A histidine, set on a helix near a phenylalanine and a cluster of polar side chains, marked the site studied here. The target was a DUF4878 domain-containing protein from Pseudoalteromonas, and the binder was an antibody Fv.

Target sequence: MSYIRSMLIATCALFLMACGDDGPDIKGDTNTPEFAAITFFHAMYNDQDLEKVMEMSTPKLARIIQSYGSTKQFARNVINMQFDSVNLEVDQTSRSVRKIYGDNATITLIFSGQLNGNKVDDMRSIKLIKVKSTWFVEKIIDDPYGR

Starting binder: VH: DVQLQESGPSLVKPSQTLSLTCSVTGDSIIRSSWSWIRKFPGNRLEYMGYVDSEGNHYYNPSLKSRISITRDTSKNQYYLDLNSVTTEDTATYYCANNSLSYWGQGTLVTVSA VL: DIVLTQSPATLSVTPGNSVSLSCRASQSVGFALHWYQQKSHESPRLLIKYASELVSGIPSRFSGSGSGTDFTLSINSVETEDFGMYFCQQSSQLPKTFGGGTKLEIK

Predicted structure:
């Protein structure tokens, strides 16, 4: 278990390069449920990295993922979403599904990806828990539209 | 620890098929996706494609008509075949897992008459 | 394909000084940007994954920042072992693509 050093220490400390006002001063802290959720799905779909996905999961979810033997089998059979590659954004349009409360968070992600050369879009809500300052994926919540 | 090792000929004639093997130890290839990458003279890296945990593949469209990536799960190996090579295919070829976190040592393949 | 443009092409630095290497993507890759070091006759070595996550075993003088299209690799107090090529790589869209590289060399 380890901290991810924050991106809050942005380019302003980089004296050797001109500091752009709009440059890489990214406000996102890598110790956030948003970063954890996004990274989990990038590892699942874009890298197909079973070990990383399990590492980012609670013990219960990790055992479920492991029982399927691969990220592709887990994604197909449990999440019911498949992508060859995906870009992820946090959905800010529904405040009721983006909640961070103490050591619990629910984050809604927008999935924009490709499958067999076709554009595919989807959404899921992700429940996360914080254990010793690290966020882990606990549950992938079914589409609120019942799909 | 996962380790990868490329093997195959270092010299291939134009119009022939370049065939390489990646031997994987420390993990079973059925659990992950496995890639080929090449590095041209002049330090340009090109992702060639992968074979996934179910034996399906992705090929970079720049190579689609010429490339095949396959595997043999009983040998824990996966393979690159690149057809109809030209001198422009001269490169160092690497195998890697698909997250590109574990790489083989690389093998230089020269395409020359 | 997503084009990654690295700058500068060459950085000359005296050991002990700090440097920053830039990678700019032609379209957003979110956090799916990774940094590699490659020394002569070696395979690429992953340093930073997902823009800012330091890989286990990599010295803490390396750090990464950025999201979307603009990314930076920083090396605080460059050591002689750090000289070599540095590449960024995106995993947001297939095919995965690499930057053209920055050569870090002794001044």
């Amino acid at each position: 278990m380890s901290y991810i050093r924050s991106m809050l220490i942005a380019t302003c400390a980089l004296f050797l390069m001109a500091c752009g006002d709009d440059g890489p001063d990214i406000k996102g802290d890598t110790n956030t449920p948003e970063f954890a959720a996004i990274t989990f799905f990038h590892a699942m779909y874009n890298d197909q990295d079973l070990e990383k996905v399990m590492e980012m999961s609670t013990p219960k979810l990790a055992r479920i993922i492991q029982s399927y033997g691969s990220t592709k089998q887990f994604a197909r059979n449990v999440i019911n979403m498949q992508f060859d590659s995906v870009n992820l954004e946090v959905d800010q349009t529904s405040r009721s599904v983006r909640k961070i409360y103490g050591d619990n968070a629910t984050i809604t992600l927008i999935f924009s990806g490709q499958l067999n050369g076709n554009k595919v879009d989807d959404m899921r809500s992700i429940k996360l828990i914080k254990v010793k300052s690290t966020w882990f994926v606990e549950k992938i919540i079914d589409d609120p539209y019942g799909r | 620890d996962v380790q990868l090792q490329e093997s195959g000929p270092s010299l291939v004639k134009p119009s022939q098929t370049l065939s390489l093997t990646c031997s994987v130890t420390g993990d079973s290839i059925i659990r992950s996706s496995w890639s080929w990458i090449r590095k041209f003279p002049g330090n340009r890296l090109e992702y060639m494609g992968y074979v996934d945990s179910e034996g399906n593949h992705y090929y970079n469209p720049s190579l689609k008509s010429r490339i095949s990536i396959t595997r043999d799960t009983s040998k824990n190996q996966y393979y690159l075949d690149l057809n109809s090579v030209t001198t422009e295919d001269t490169a160092t070829y690497y195998c890697a897992n698909n997250s590109l976190s574990y790489w083989g040592q690389g093998t230089l393949v020269t395409v020359s008459a | 394909d997503i084009v990654l443009t690295q700058s500068p092409a060459t950085l000359s630095v005296t050991p002990g000084n700090s440097v920053s290497l830039s990678c700019r993507a032609s379209q957003s890759v979110g956090f799916a940007l990774h940094w590699y070091q490659q020394k002569s006759h070696e395979s690429p070595r992953l340093l930073i994954k997902y823009a800012s996550e330091l890989v286990s075993g990599i010295p803490s003088r390396f750090s990464g920042s950025g999201s979307g299209t603009d990314f930076t690799l920083s090396i605080n107090s460059v050591e002689t072992e750090d000289f070599g090529m540095y590449f960024c790589q995106q995993s947001s869209q297939l095919p995965k693509t690499f930057g053209g590289g920055t050569k870090l060399e002794i001044k």

Every structure and every effect on binding below was computed, not observed. HC and LC mark the binder's heavy and light chains, each numbered sequentially, and residues without these labels belong to the target. Each round was built on the reference, the best design up to that point.

## Round 1

When HC S33->A/LC E53->Q was introduced into the starting design, predicted binding improved. HC A33 lost the serine's hydrogen bond to Q48 but still packed against it. LC Q53, in CDR-L2, gave up a salt bridge with K52 and settled against F35 as the pose shifted. Those polar links thus seemed dispensable, and both edits were carried forward.

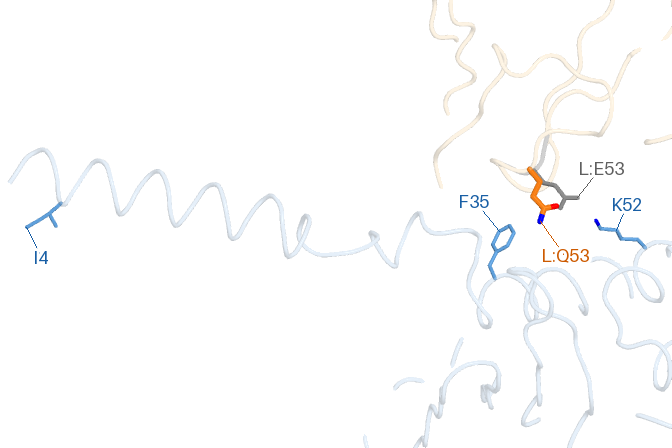
LC E53->Q is shown near target F35 and K52, with the old side chain gray, the new one orange and target residues blue. Here and below, any dashes link polar atoms that lie close in one sampled model; only those that persist from model to model count as bonds in the text.

## Round 2

Against the reference, HC Y50->E/LC S92->A was predicted to make a much poorer binder. HC Y50, in CDR-H2, had hydrogen-bonded to Q48, and LC S92, in CDR-L3, had bonded through its backbone to N46. The variant had no reliable pose, so its new contacts were unknown.

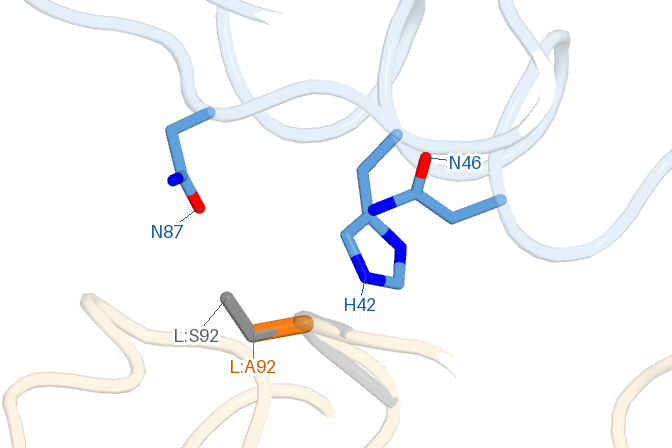
LC S92->A is overlaid on the earlier pose beside target H42, N46 and N87.

## Round 3

With HC R31->N/LC S92->Y, the model bound far more loosely. HC R31 had packed on L50, whereas the shorter asparagine lay against G69. LC Y92 kept the backbone bond to N46 and added packing and a hydrogen bond to N87. Losing the L50 contact or accommodating a bulky ring may have outweighed these gains.

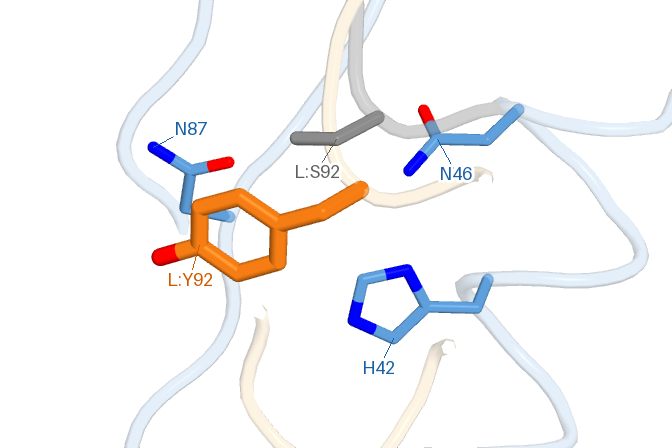
LC S92->Y is shown with target H42, N46 and N87.

## Round 4

Introducing HC E54->L/LC S92->T sharply weakened predicted binding. HC E54 had packed on K72, hydrogen-bonded to Q73 and formed a salt bridge with R76. Leucine offers neither polar interaction, a plausible cause, although the threonine could have contributed. No dependable pose emerged.

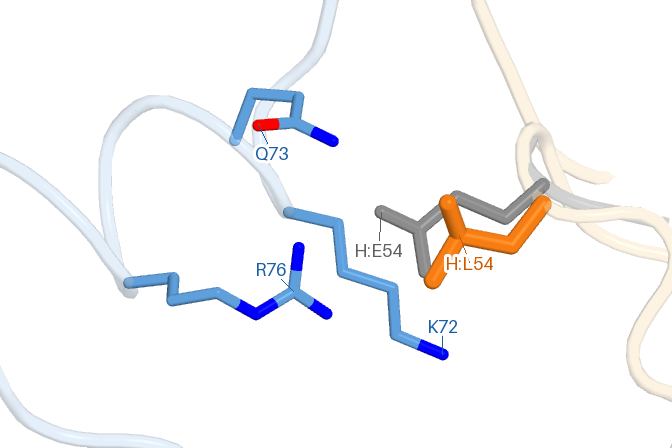
HC E54->L is overlaid on the earlier pose near target K72, Q73 and R76.

## Round 5

HC I30->L/HC Y50->I was expected to give a far poorer binder than the reference. HC I30 had only grazed G69, while HC Y50 had supplied a hydrogen bond to Q48 that isoleucine cannot make. Suspicion fell on the tyrosine's loss, but the model found no trustworthy pose.

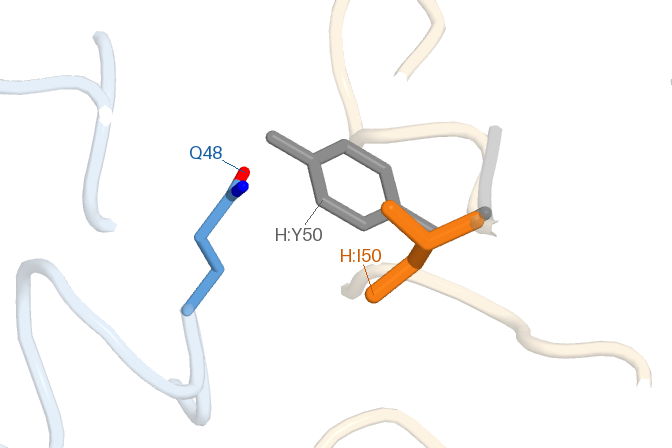
HC Y50->I is overlaid on the earlier pose next to target Q48.

## Round 6

The variant HC N56->F/LC F31->K was modelled as binding much more loosely. It docked differently, with HC F56 on R63, where the asparagine had lacked any steady partner. LC F31, in CDR-L1, had packed on F35, but the lysine instead bonded to the backbones of D21 and D47. That aromatic pairing may have helped hold the original orientation.

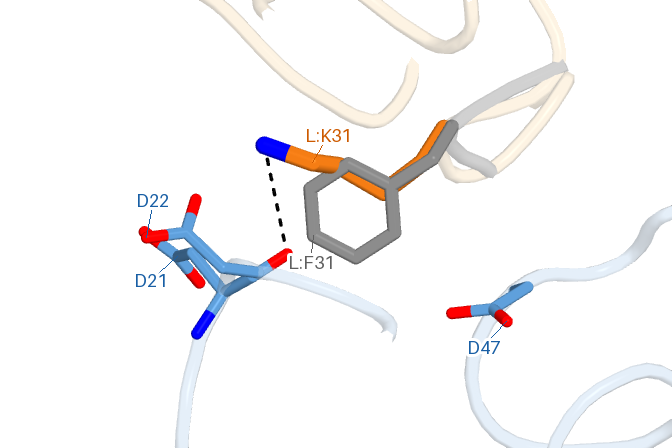
LC F31->K is shown near target D21, D22 and D47, with the old binder overlaid on the new pose.

## Round 7

When HC S32->V/LC Y50->S entered the reference, predicted binding fell steeply. HC S32 had merely brushed Q48 and L50. LC Y50, however, had spread across F35, T39 and H42 and hydrogen-bonded to H42 and D47. Serine is too small to cover that surface, which probably contributed to the lack of a credible pose.

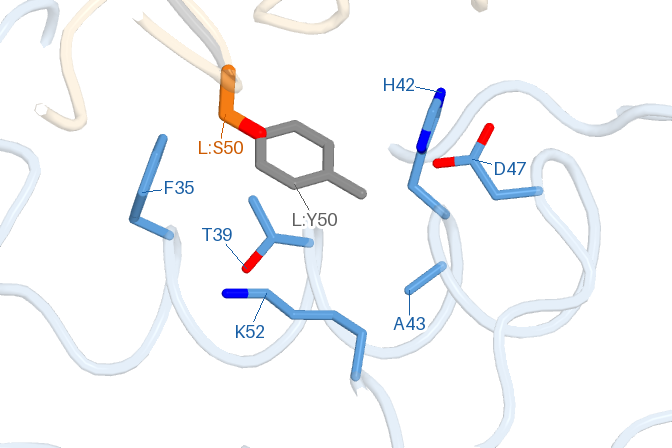
LC Y50->S is overlaid on the earlier pose among target F35, T39, H42 and D47.

## Round 8

HC Y50->L/LC A32->L was predicted to leave the binder much poorer. HC L50 lost the bond to Q48 and found no steady partner. LC L32 packed on H42, as alanine had, while LC F31 gained contact with T39 and LC Y50 lost its bond to D47. Either the missing tyrosine or crowding at H42 could have been responsible.

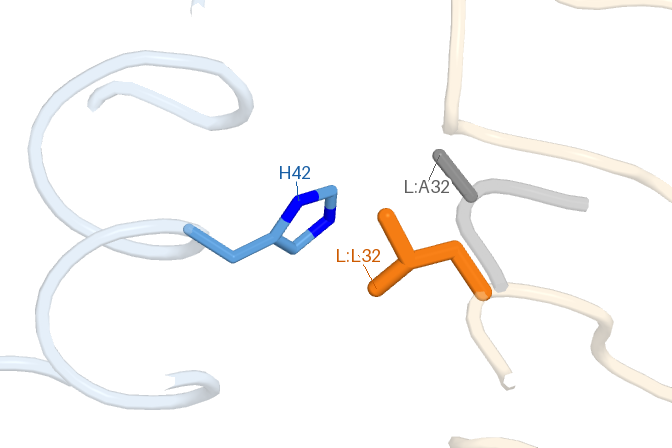
LC A32->L is shown against target H42.

## Round 9

With HC S32->N/HC N56->D, the model bound more tightly. The longer HC N32, in CDR-H1, turned a glancing contact into a hydrogen bond with the backbone of L50. HC D56, at a previously idle position, formed a salt bridge with K72, as HC E54 now did too, though HC D52 stopped packing there. Both edits made chemical sense, and together they entered the reference.

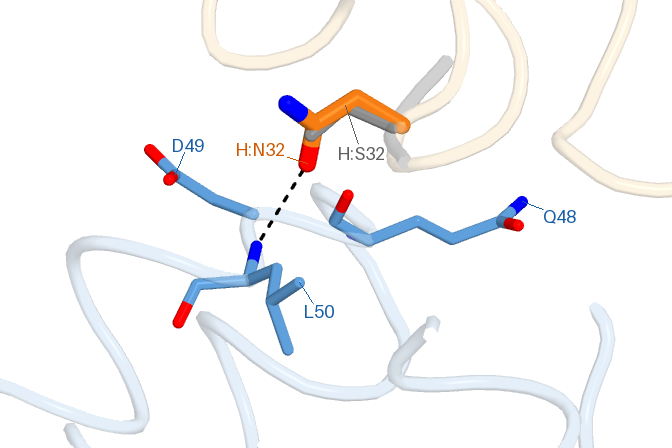
HC S32->N is shown beside target Q48, D49 and L50.

## Round 10

Introducing LC S52->R/LC L94->V left predicted binding essentially unchanged. LC S52 had skimmed T30, and arginine reached D29 for a salt bridge. LC V94 kept the packing on D84 and added packing and a backbone bond with S85. The pose shifted and LC Y50 lost its bond to D47, perhaps offsetting the gains. Neither edit was kept.

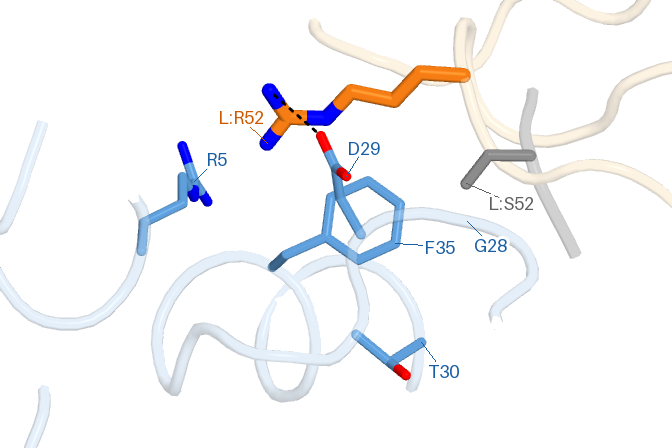
LC S52->R is shown near target D29, T30 and F35.

## Round 11

Against the reference, HC S99->K/LC S92->T was expected to make a poorer binder. In CDR-H3, the lysine still packed on D47 and D49 and replaced serine's hydrogen bond to D49 with a salt bridge. LC S92 had by now been hydrogen-bonding to N87, but threonine only packed there. LC K96 also lost its bond to the N46 backbone. These losses may have outweighed the charge pair and new bonds from HC N98 and LC S91.

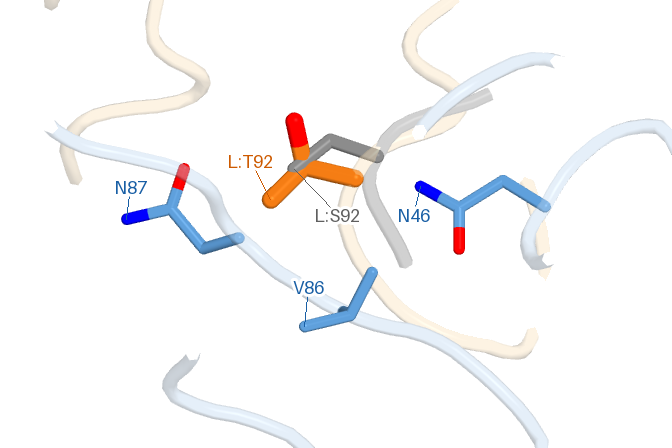
LC S92->T is shown with target N46, V86 and N87.

## Round 12

HC R31->H/HC D56->F was modelled as binding far more loosely, with no settled pose. HC R31 had packed on L50 and paired with E51, and HC D56 had paired with K72. A mostly neutral histidine and a phenylalanine would be poor substitutes in those salt bridges.

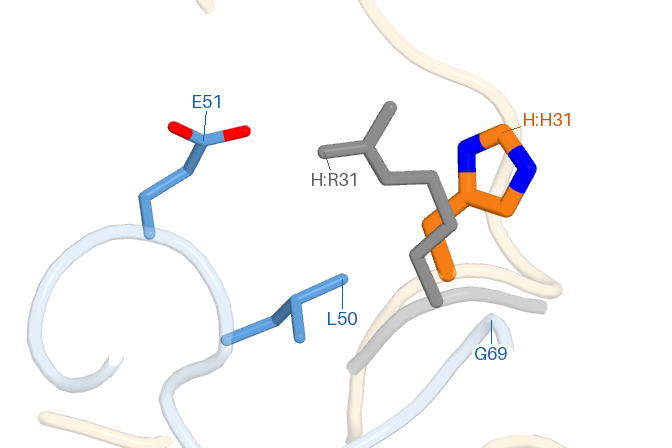
HC R31->H is overlaid on the earlier pose near target L50, E51 and G69.

## Round 13

When HC Y50->W/HC S53->Y was introduced, predicted binding weakened greatly. In this reference, HC Y50 lay only lightly against Q48, and HC S53 against S70 and K72. Larger rings may not have fitted, but such faint contacts and an uncertain pose left the loss unexplained.

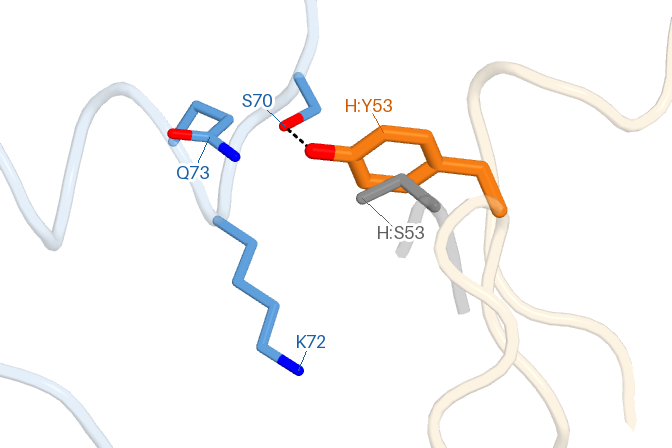
HC S53->Y is shown with target S70, K72 and Q73.

## Round 14

HC I30->A/LC S92->N was predicted to make a better binder. HC A30 gave up a marginal touch on G69, and LC N92 preserved the hydrogen bond to N87. The pose shifted: HC R31 packed on G69, LC Y50 traded its bond to D47 for one to H42, and HC D27 neared the like-charged E51. The gain may have come from this reseating, since the edited residues added no contact. Both edits were carried forward.

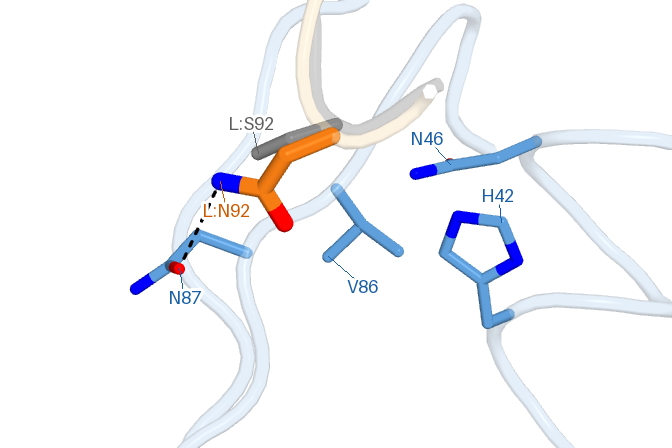
LC S92->N is shown with target H42, N46 and N87.

## Round 15

With HC S99->T/LC S91->D, the model bound about as well as the reference. HC T99 reproduced serine's contacts with D47 and D49. LC D91 still bonded to H42 and N46 and now packed on H42, but brought negative charge near D47. LC Y50 switched its bond back to D47, while LC A32 left H42 and LC K96 lost its D47 salt bridge. The changes apparently cancelled, and neither edit was kept.

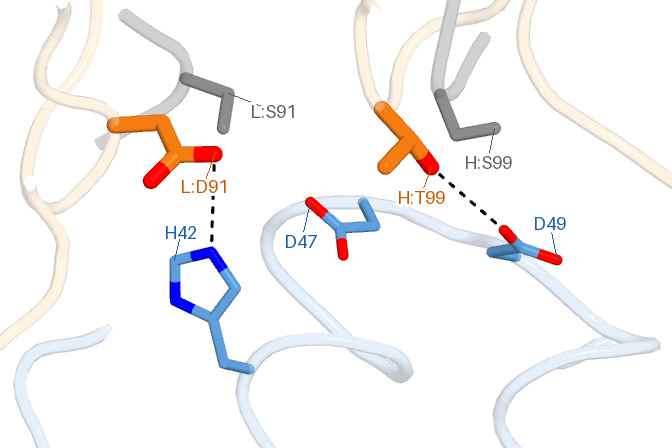
HC S99->T/LC S91->D is shown beside target H42, D47 and D49.

## What the predictions favored

The best design came from round 14 and carried HC I30->A/S32->N/S33->A/N56->D and LC E53->Q/S92->N. It was predicted to bind far better than the start, with a confidently modelled interface.

Final binder: VH: DVQLQESGPSLVKPSQTLSLTCSVTGDSIARNAWSWIRKFPGNRLEYMGYVDSEGDHYYNPSLKSRISITRDTSKNQYYLDLNSVTTEDTATYYCANNSLSYWGQGTLVTVSA VL: DIVLTQSPATLSVTPGNSVSLSCRASQSVGFALHWYQQKSHESPRLLIKYASQLVSGIPSRFSGSGSGTDFTLSINSVETEDFGMYFCQQSNQLPKTFGGGTKLEIK

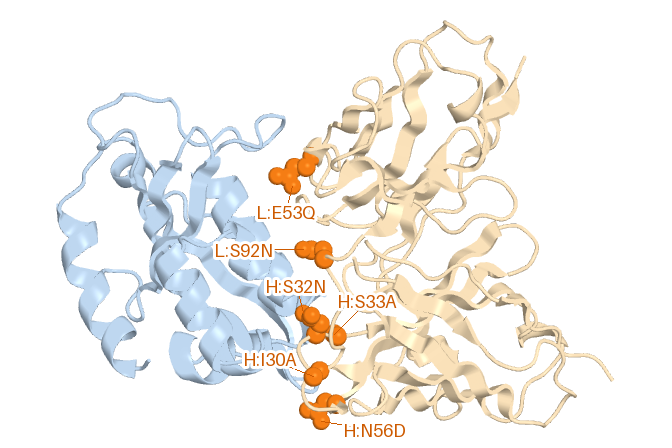
The final complex is shown with the target pale blue, the binder pale orange and side chains that differ from the start as orange spheres.

Because edits came in pairs, each positional preference remained an inference. On the helical surface of F35, T39 and H42, the predictions favored aromatic rings at LC F31 and LC Y50, with a small LC A32 beside them. The basic patch of K72 and R76 suited acids at HC D52, HC E54 and HC D56.

Around the target's D47 to L50 stretch, the models favored HC Y50 and a small HC A33 at Q48, the long HC R31 against L50, and the HC N32 amide at its backbone. A small hydroxyl side chain at HC position 99 served D49, LC K96 balanced D47, and the compact, polar LC N92 matched N87.

The predictions argued against replacing the interface aromatics or HC R31, putting hydrophobic groups in place of the acids, and adding bulk at LC A32 or HC S53. An extra salt bridge alone was no assurance of better predicted binding.